# Minibinder variants against an Endozoicomonas YceI-like protein

The target is a lipid/polyisoprenoid-binding YceI-like domain-containing protein from Endozoicomonas.

Target sequence: MKKKNQGKLMKFASILRAIALSGLMIGSAQAEWSLDKDHSELYFTFIKAAQVGTVGQFESIDGSISNAGKALLTVELGSLNTGIGKRDGRLREIFFQTSQYPTADIEVSLSKNLHERLEVGETEKVRVTAKVTLHGKTRRLRESLNVTLLNNRTVEVATAKPLLLDVSKFGLMPGIQALIDLAGVKSISQSVPVTFKLRFNQDAQGAT

Starting binder sequence: GPLSEEDREYFKVFRAVLQEQRKELLKQGGSVWLAYYKLDGELRTVPFHEITEDDWVEMFRAFMARLAAAQ

Predicted complex (target, then binder):
């Protein structure tokens, strides 16, 4: 019975790939600005037993800013690194459930042509509503970001102060409780501080 | 309505395949979009990051209906 189901699922996956998703298309659109992965980083912090803070990083992130000023950030949740392999595995499998929810996605609307209003070296603090999709739930967060024009082709977007992400709003409290039980700790904070510094380079217009 | 137990396994594969394709497209820079025909025949184009859980189920059901009709 189980072997027959695996064979049907493998055939389904092959049909889905071979049909090229007939009646279902996926593609990309060129953005004006692309994330510079080598000069971008995103950190998160969790606190267990009210006293022990651990800083982790997501090492695989991607992003773009469109001509209309829409900034997108995609975080590969499986790329998390807290420095302890066993803990990282538990976070992937139990907390984030990355096989089902591989990414967190963040959308922010920035001002159109922001780079034209800033002088090189100038920083503007902008208040934004971030649309965050995590664990199959989408929530809107109001935050302040620092936007800096590093040169005429490079923009940097950074947290002004740490973001405090309430994971209870994303259906993650069962995962928190499972981690508590597994680690034998009294608590794990549902408030997760997040910081980032994201560099975006302007794409070559029409060249590609 | 909720997916049957059998459909949940196909749904997991459906989502995994599309997520894999998204990952490859993201390597090219820019943003990723998805276009599909809904059950009522209307074409919908949506940025991939805006796809909700309800949208995933809708897309899956529309795909399964088209696959069944092609047989």
């Amino acid at each position: 019975m189980k072997k027959k189901n695996q064979g049907k699922l493998m055939k389904f996956a092959s049909i889905l790939r071979a049909i090229a998703l007939s009646g279902l298309m996926i593609g990309s659109a060129q953005a004006e600005w692309s994330l510079d992965k080598d000069h971008s980083e995103l950190y998160f912090t969790f606190i267990k037993a009210a006293q022990v803070g651990t800083v982790g990083q997501f090492e695989s992130i991607d992003g773009s800013i469109s001509n209309a000023g829409k900034a997108l950030l995609t975080v590969e949740l499986g790329s998390l690194n807290t420095g302890i392999g066993k803990r990282d595995g538990r976070l992937r499998e139990i907390f984030f459930q990355t096989s089902q929810y591989p990414t967190a996605d963040i959308e922010v609307s920035l001002s159109k042509n922001l780079h034209e209003r800033l002088e090189v070296g100038e920083t503007e603090k902008v208040r934004v509503t971030a649309k965050v999709t995590l664990h199959g739930k989408t929530r809107r967060l109001r935050e302040s970001l620092n936007v800096t024009l590093l040169n005429n082709r490079t923009v940097e977007v950074a947290t002004a102060k740490p973001l405090l992400l309430d994971v209870s709003k994303f259906g993650l409290m069962p995962g928190i409780q499972a981690l508590i039980d597994l680690a034998g700790v009294k608590s794990i904070s549902q408030s997760v501080p997040v910081t980032f510094k994201l560099r975006f380079n302007q794409d070559a217009q029409g060249a590609t | 309505g909720p997916l049957s137990e059998e459909d949940r396994e196909y749904f997991k594969v459906f989502r995994a395949v599309l997520q894999e394709q998204r990952k490859e497209l993201l390597k090219q820079g820019g943003s990723v979009w998805l276009a599909y025909y809904k059950l009522d025949g209307e074409l919908r184009t949506v940025p991939f990051h805006e796809i909700t859980e309800d949208d995933w189920v809708e897309m899956f059901r529309a795909f399964m209906a088209r696959l069944a009709a092609a047989q």

All structures and effects on binding are computed predictions, plausible but not measured.

## 1. Gln19→Tyr

The Gln19→Tyr candidate is predicted to bind the target far better than the starting design and is carried forward. In the binder's first helix, Gln19 touches only target Pro102, whereas tyrosine covers both Pro102 and Thr103, probably because its ring offers this loop a broader surface. Binder Leu26 also reaches target Asp62, and binder Gln28 and Gly29 gain hydrogen bonds to target Ser28 and Ser34, respectively.

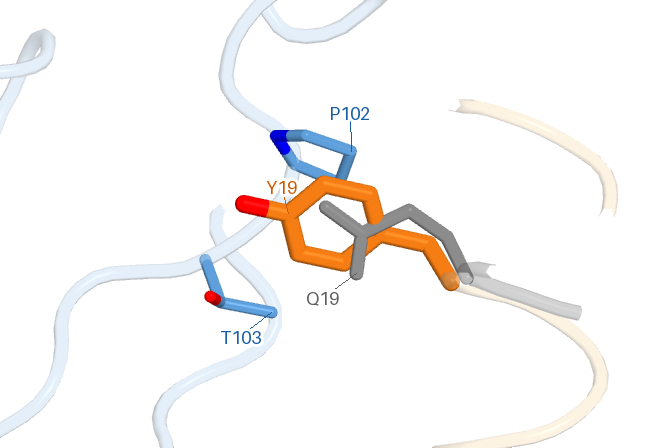
Gln19→Tyr beside target Pro102 and Thr103, with the old side chain in gray, the new one in orange and target residues in blue. Only one of the repeated predictions is pictured each time, with dashes for its possible hydrogen bonds; the discussion ignores those that don't recur across predictions.

## 2. Arg22→Pro

Arg22→Pro sends predicted binding sharply downward and is not kept. From the first helix, Arg22 hydrogen-bonds to target Thr74 and Thr103 and forms a salt bridge with target Asp105. With proline, the binder cannot be placed reliably. Proline supplies none of those side-chain bonds and may also distort the helix.

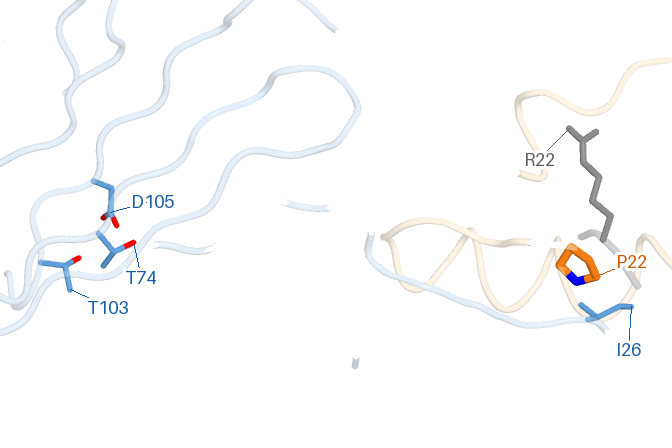
Arg22→Pro with target Ile26, Thr74, Thr103 and Asp105.

## 3. Leu26→Lys + Trp33→Tyr

Modelled binding by the Leu26→Lys + Trp33→Tyr candidate falls far behind that of the best design so far. Binder Lys26 keeps leucine's contacts with target Asp62 and Thr74 and adds a salt bridge to Asp62. On the binder's strand, Tyr33 retains backbone pairing with target Gly27 but loses tryptophan's contacts with target Met25 and Ile26. The hydrogen bonds from binder Gln28 and Gly29 also disappear. These losses seem to outweigh the salt bridge, although neither substitution can be blamed alone.

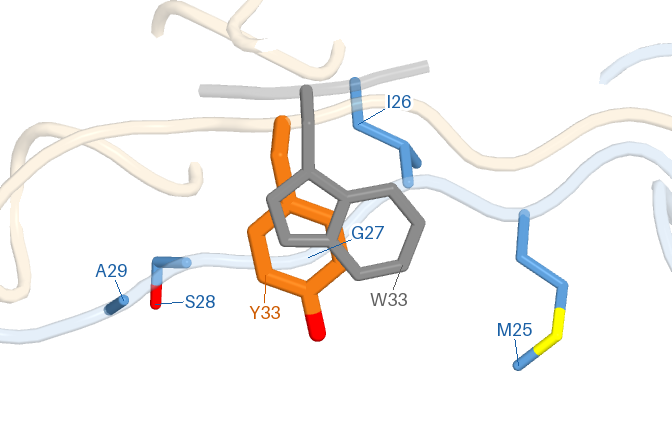
Trp33→Tyr with target Met25 through Ala29.

## 4. Leu34→Val + Phe63→Val

With Leu34→Val + Phe63→Val, predicted affinity rises above that of the best design so far, and both substitutions are carried forward. On the binder's strand, Val34 still meets target Leu24 and adds target Ile26. In the second helix, position 63 trades target Phe12 and Leu16 for Leu24, while binder Leu67 gains target Ile15 and Ser22. Smaller hydrophobic side chains may let the surfaces settle together, but the credit belongs to the pair.

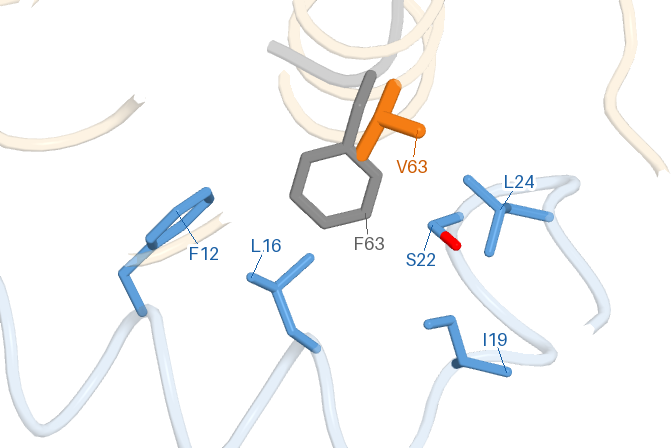
Phe63→Val with target Phe12, Leu16, Ile19, Ser22 and Leu24.

## 5. Trp33→Gln

The modelled interaction suffers with Trp33→Gln, so tryptophan stays. Binder Trp33 lies across target Met25 through Ser28 and hydrogen-bonds to the Ser28 backbone. Glutamine keeps the backbone pairing with target Gly27, but its only packing partner is target Ala29. The broad indole ring apparently supplies coverage that strand pairing alone cannot replace.

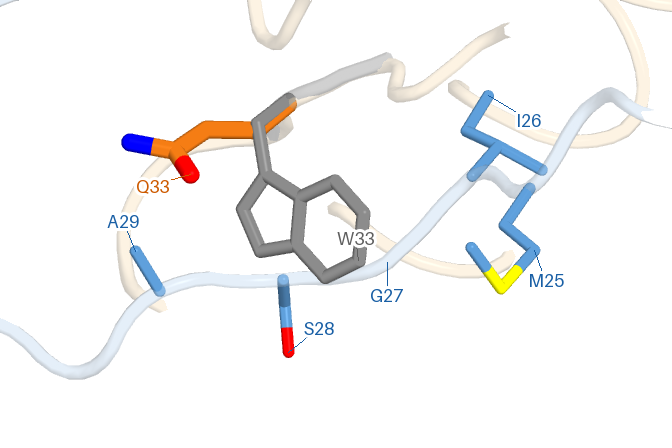
Trp33→Gln with target Met25 through Ala29.

## 6. Lys23→Tyr + Leu25→Gln

After Lys23→Tyr + Leu25→Gln, the binder is expected to hold the target much more loosely than the best design so far does. In the first helix, Lys23 rests against target Glu76, while tyrosine finds no lasting partner. Binder Leu25 covers target Ile26 and Gly27, while glutamine only grazes Ser28. The binder also shifts on the target. Lost hydrophobic contact is a plausible cause, though the two effects cannot be separated.

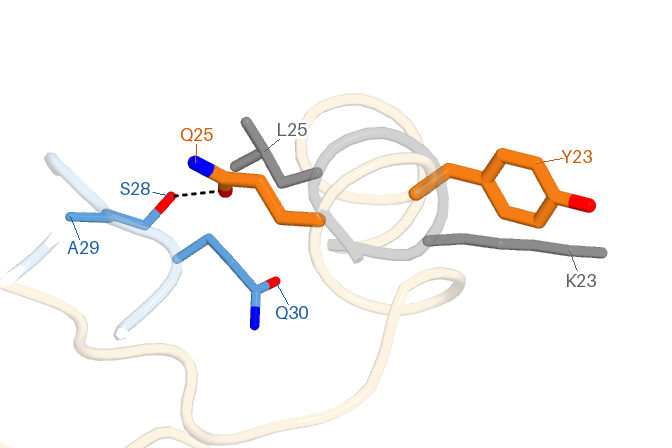
Lys23→Tyr + Leu25→Gln with target Ser28, Ala29 and Gln30, the old binder overlaid on the new pose.

## 7. Ser31→Ile

The Ser31→Ile candidate shows no clear predicted gain or loss and is not adopted. Either residue pairs with target Ala29 through the backbone, which may explain the tolerance at this strand position. Hydrogen bonds from binder Gln28, Gly29 and Trp33 to target Ser28 and Ser34 vanish, suggesting that they contribute little.

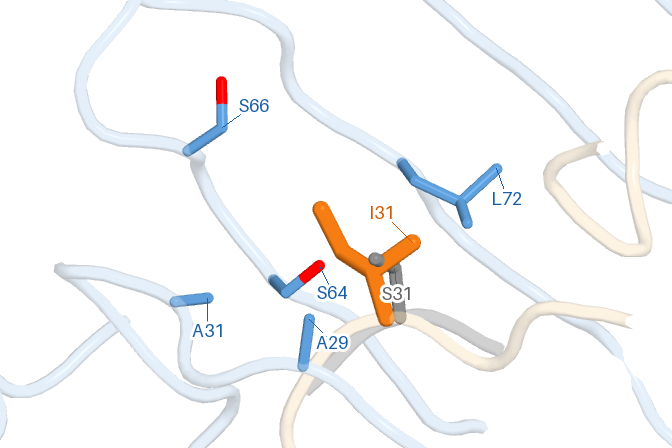
Ser31→Ile with target Ala29, Ala31, Ser64, Ser66 and Leu72.

## 8. Trp33→Tyr

Trp33→Tyr on its own moves predicted binding downward and is dropped. Like glutamine, tyrosine keeps the backbone bond to target Gly27 and touches Ala29, but gives up the packing along target Met25 through Ser28. An aromatic ring alone seems insufficient. The larger decline in candidate 3 hints that binder Lys26 carries its own cost, although the surrounding designs differ.

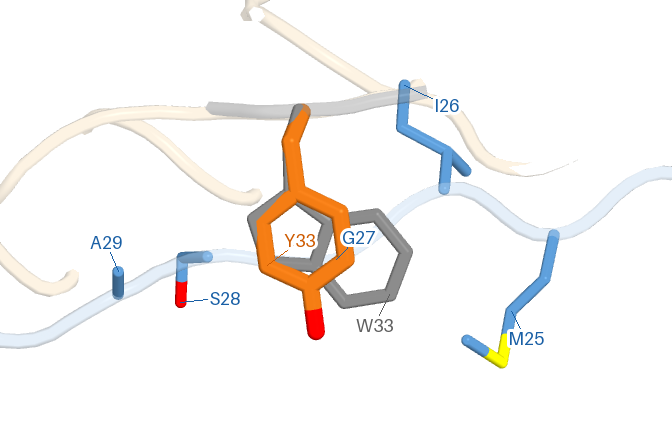
Trp33→Tyr beside target Met25, Ile26, Gly27, Ser28 and Ala29.

## 9. Ala35→Arg + Phe48→Asp

Computed binding by the Ala35→Arg + Phe48→Asp candidate trails that of the best design so far by a wide margin. Binder Ala35 pairs with the backbone of target Met25, and Phe48, in a binder loop, leans on target Ile26. The variant yields no dependable complex. Both substitutions bring charge beside hydrophobic target residues, and either could be responsible.

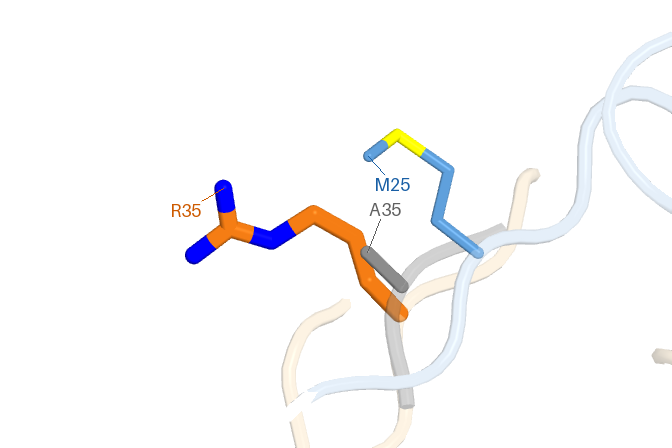
Ala35→Arg with target Met25, the variant overlaid on the earlier design's pose.

## 10. Gln21→Asn + Ala35→Leu

Gln21→Asn + Ala35→Leu lowers expected affinity relative to the best design so far. Binder Asn21 still touches target Ile26, and Leu35 adds packing against target Met25 to its existing backbone bond. Elsewhere, however, binder Trp33 loses target Ile26, and binder Leu67 loses target Ile15 and Ser22. Together, the substitutions appear to disturb the wider fit.

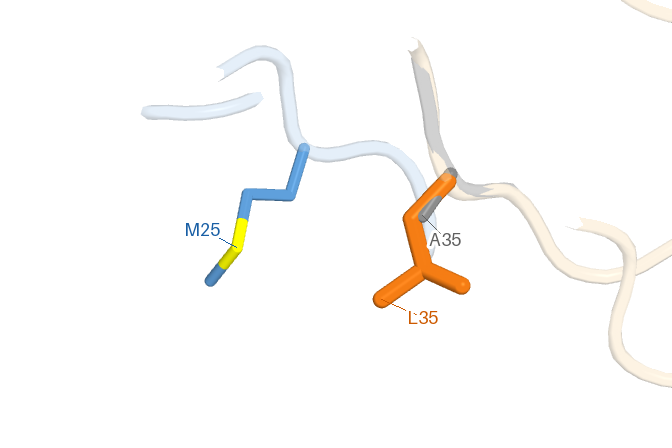
Ala35→Leu with target Met25.

## 11. Lys12→Arg

The predicted interaction is essentially unaffected by Lys12→Arg, and lysine stays. Neither side chain makes a persistent target contact from this position in the first helix, so exchanging one positive charge for another presumably changes little.

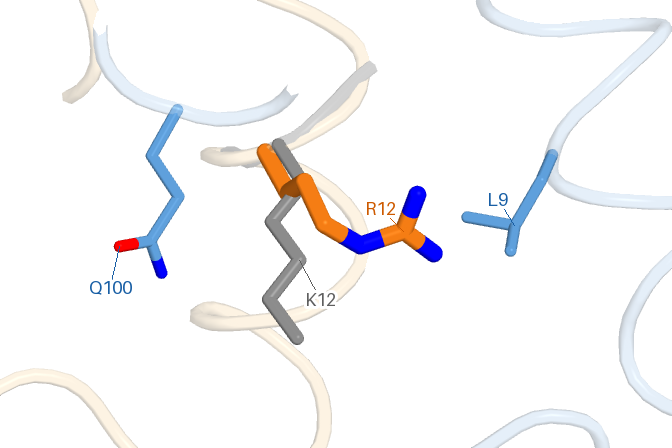
Lys12→Arg with target Leu9 and Gln100.

## 12. Arg22→Asn

After Arg22→Asn, the binder is predicted to grip the target far more weakly than the best design so far does. No reliable binding arrangement emerges. Asparagine can form hydrogen bonds, but it is neutral and probably too short to span target Thr74, Thr103 and Asp105. Alongside the proline result, this points to a need for arginine's reach and charge.

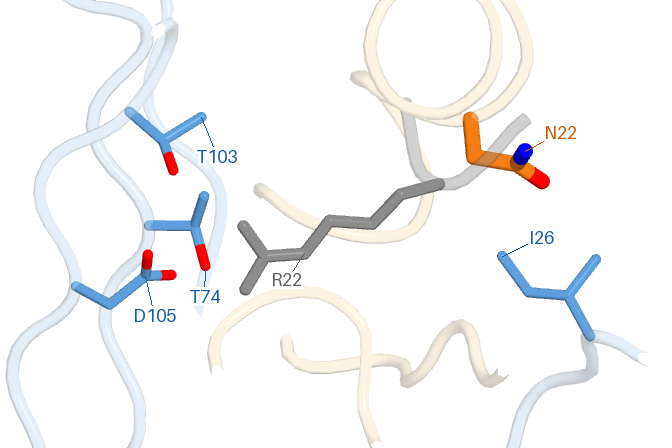
Arg22→Asn with target Ile26, Thr74, Thr103 and Asp105, the variant overlaid on the earlier design's pose.

## 13. Phe48→Ile

The Phe48→Ile candidate is predicted to bind far worse and is dropped. Phenylalanine contacts target Ile26, whereas with isoleucine the binder's placement becomes uncertain. Hydrophobic character alone seems inadequate here. The ring may fill space against the target or support the binder's own loop.

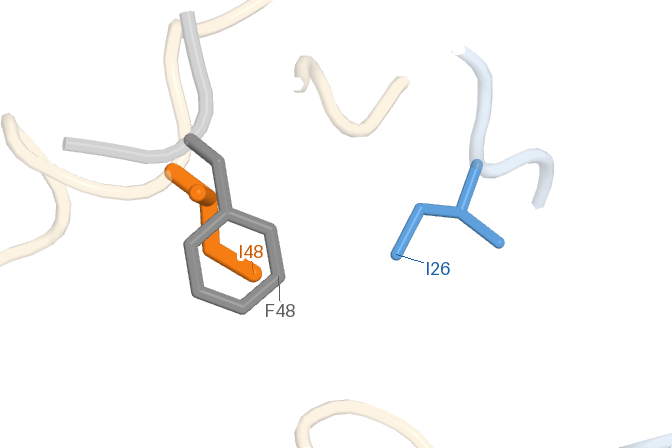
Phe48→Ile with target Ile26.

## 14. Tyr10→Ile

Tyr10→Ile moves predicted binding upward and is carried forward. Early in the first helix, Tyr10 contacts target Lys8, Leu9 and Phe12, while isoleucine merely brushes target Ile15. Binder Glu9 and Val13 release target Leu9, but Val13 gains target Ile15, and binder Phe14 gains target Ile15 and Ile19. The benefit is probably indirect, with the smaller side chain letting its neighbours fit differently against the target helix.

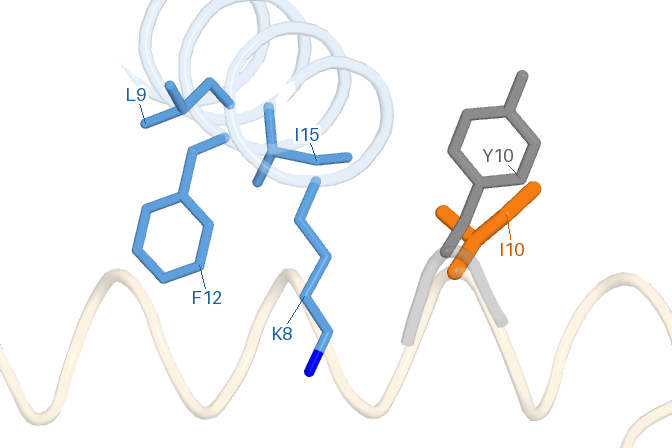
Tyr10→Ile with target Lys8, Leu9, Phe12 and Ile15.

## 15. Leu26→Tyr

Modelled binding by the Leu26→Tyr candidate falls far short of the best design so far. Tyrosine retains leucine's contacts with target Asp62 and Thr74 and adds a hydrogen bond to Thr74, while binder Lys23 loses target Glu76. These contacts do not explain so large a decline.

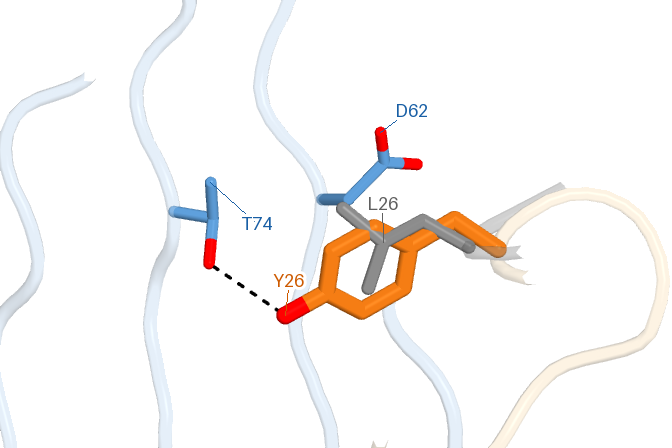
Leu26→Tyr with target Asp62 and Thr74.

## 16. Glu20→Asp

With Glu20→Asp, computed affinity is about level with the best design so far, and glutamate stays. Both acidic side chains only skim target Phe12 from the first helix, so shortening this one probably sacrifices little. Binder Val17 loses target Ile19 without evident cost.

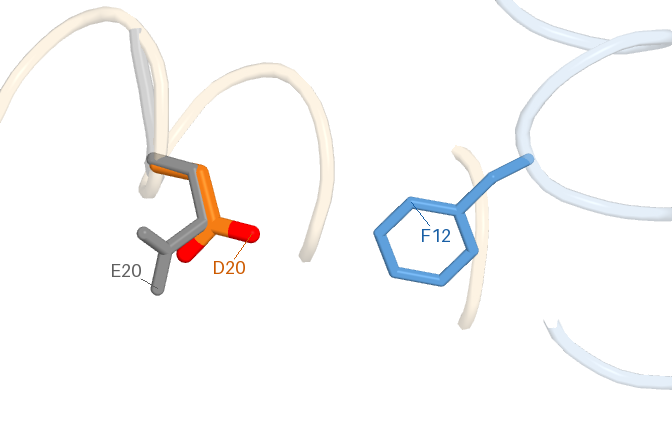
Glu20→Asp with target Phe12.

## 17. Ser31→Ile

Ser31→Ile, now in the design carrying Ile10, leaves the predicted interaction about the same and is not kept. Backbone pairing with target Ala29 persists, isoleucine adds contact with target Ala31, and binder Trp33 loses its hydrogen bond to target Ser28. Again, the backbone seems to matter more than the side chain.

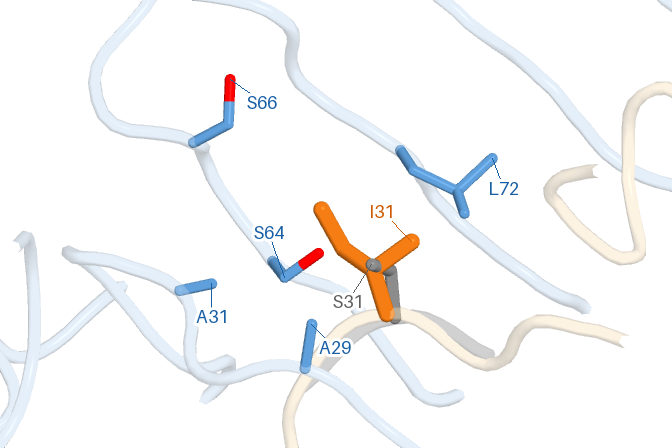
Ser31→Ile beside target Ala29, Ala31, Ser64, Ser66 and Leu72.

## The resulting design and what the predictions favor

The best design overall is candidate 14, which carries Tyr10→Ile + Gln19→Tyr + Leu34→Val + Phe63→Val. It is predicted to bind far better than the starting design, with a confidently modelled interface.

Final binder sequence: GPLSEEDREIFKVFRAVLYEQRKELLKQGGSVWVAYYKLDGELRTVPFHEITEDDWVEMFRAVMARLAAAQ

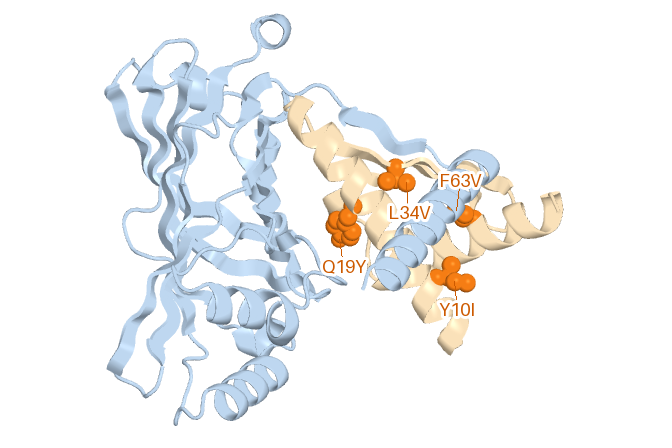
The whole final complex, with the target in pale blue, the binder in pale orange and the side chains that differ from the start as orange spheres.

The predictions favor a binder strand paired with target Met25 through Ala29, with large aromatic side chains around target Ile26: tryptophan at binder position 33 and phenylalanine at 48, probably supported by Leu25. On the first helix, they favor arginine at 22 to engage target Thr74, Thr103 and Asp105, tyrosine at 19 against target Pro102, and leucine at 26. Compact hydrophobic residues appear to suit the target helix and the adjoining Leu24, namely binder Ile10 and the jointly tested Val34 and Val63.

Binder positions 12, 20 and 31 tolerate the substitutions tried. The predictions argue against replacing binder Arg22, Trp33 or Phe48, or putting tyrosine at 26. Paired substitutions suggest, less firmly, avoiding polarity at 25 and bulk at 35. An added hydrogen bond or salt bridge does not by itself ensure better predicted binding to this target.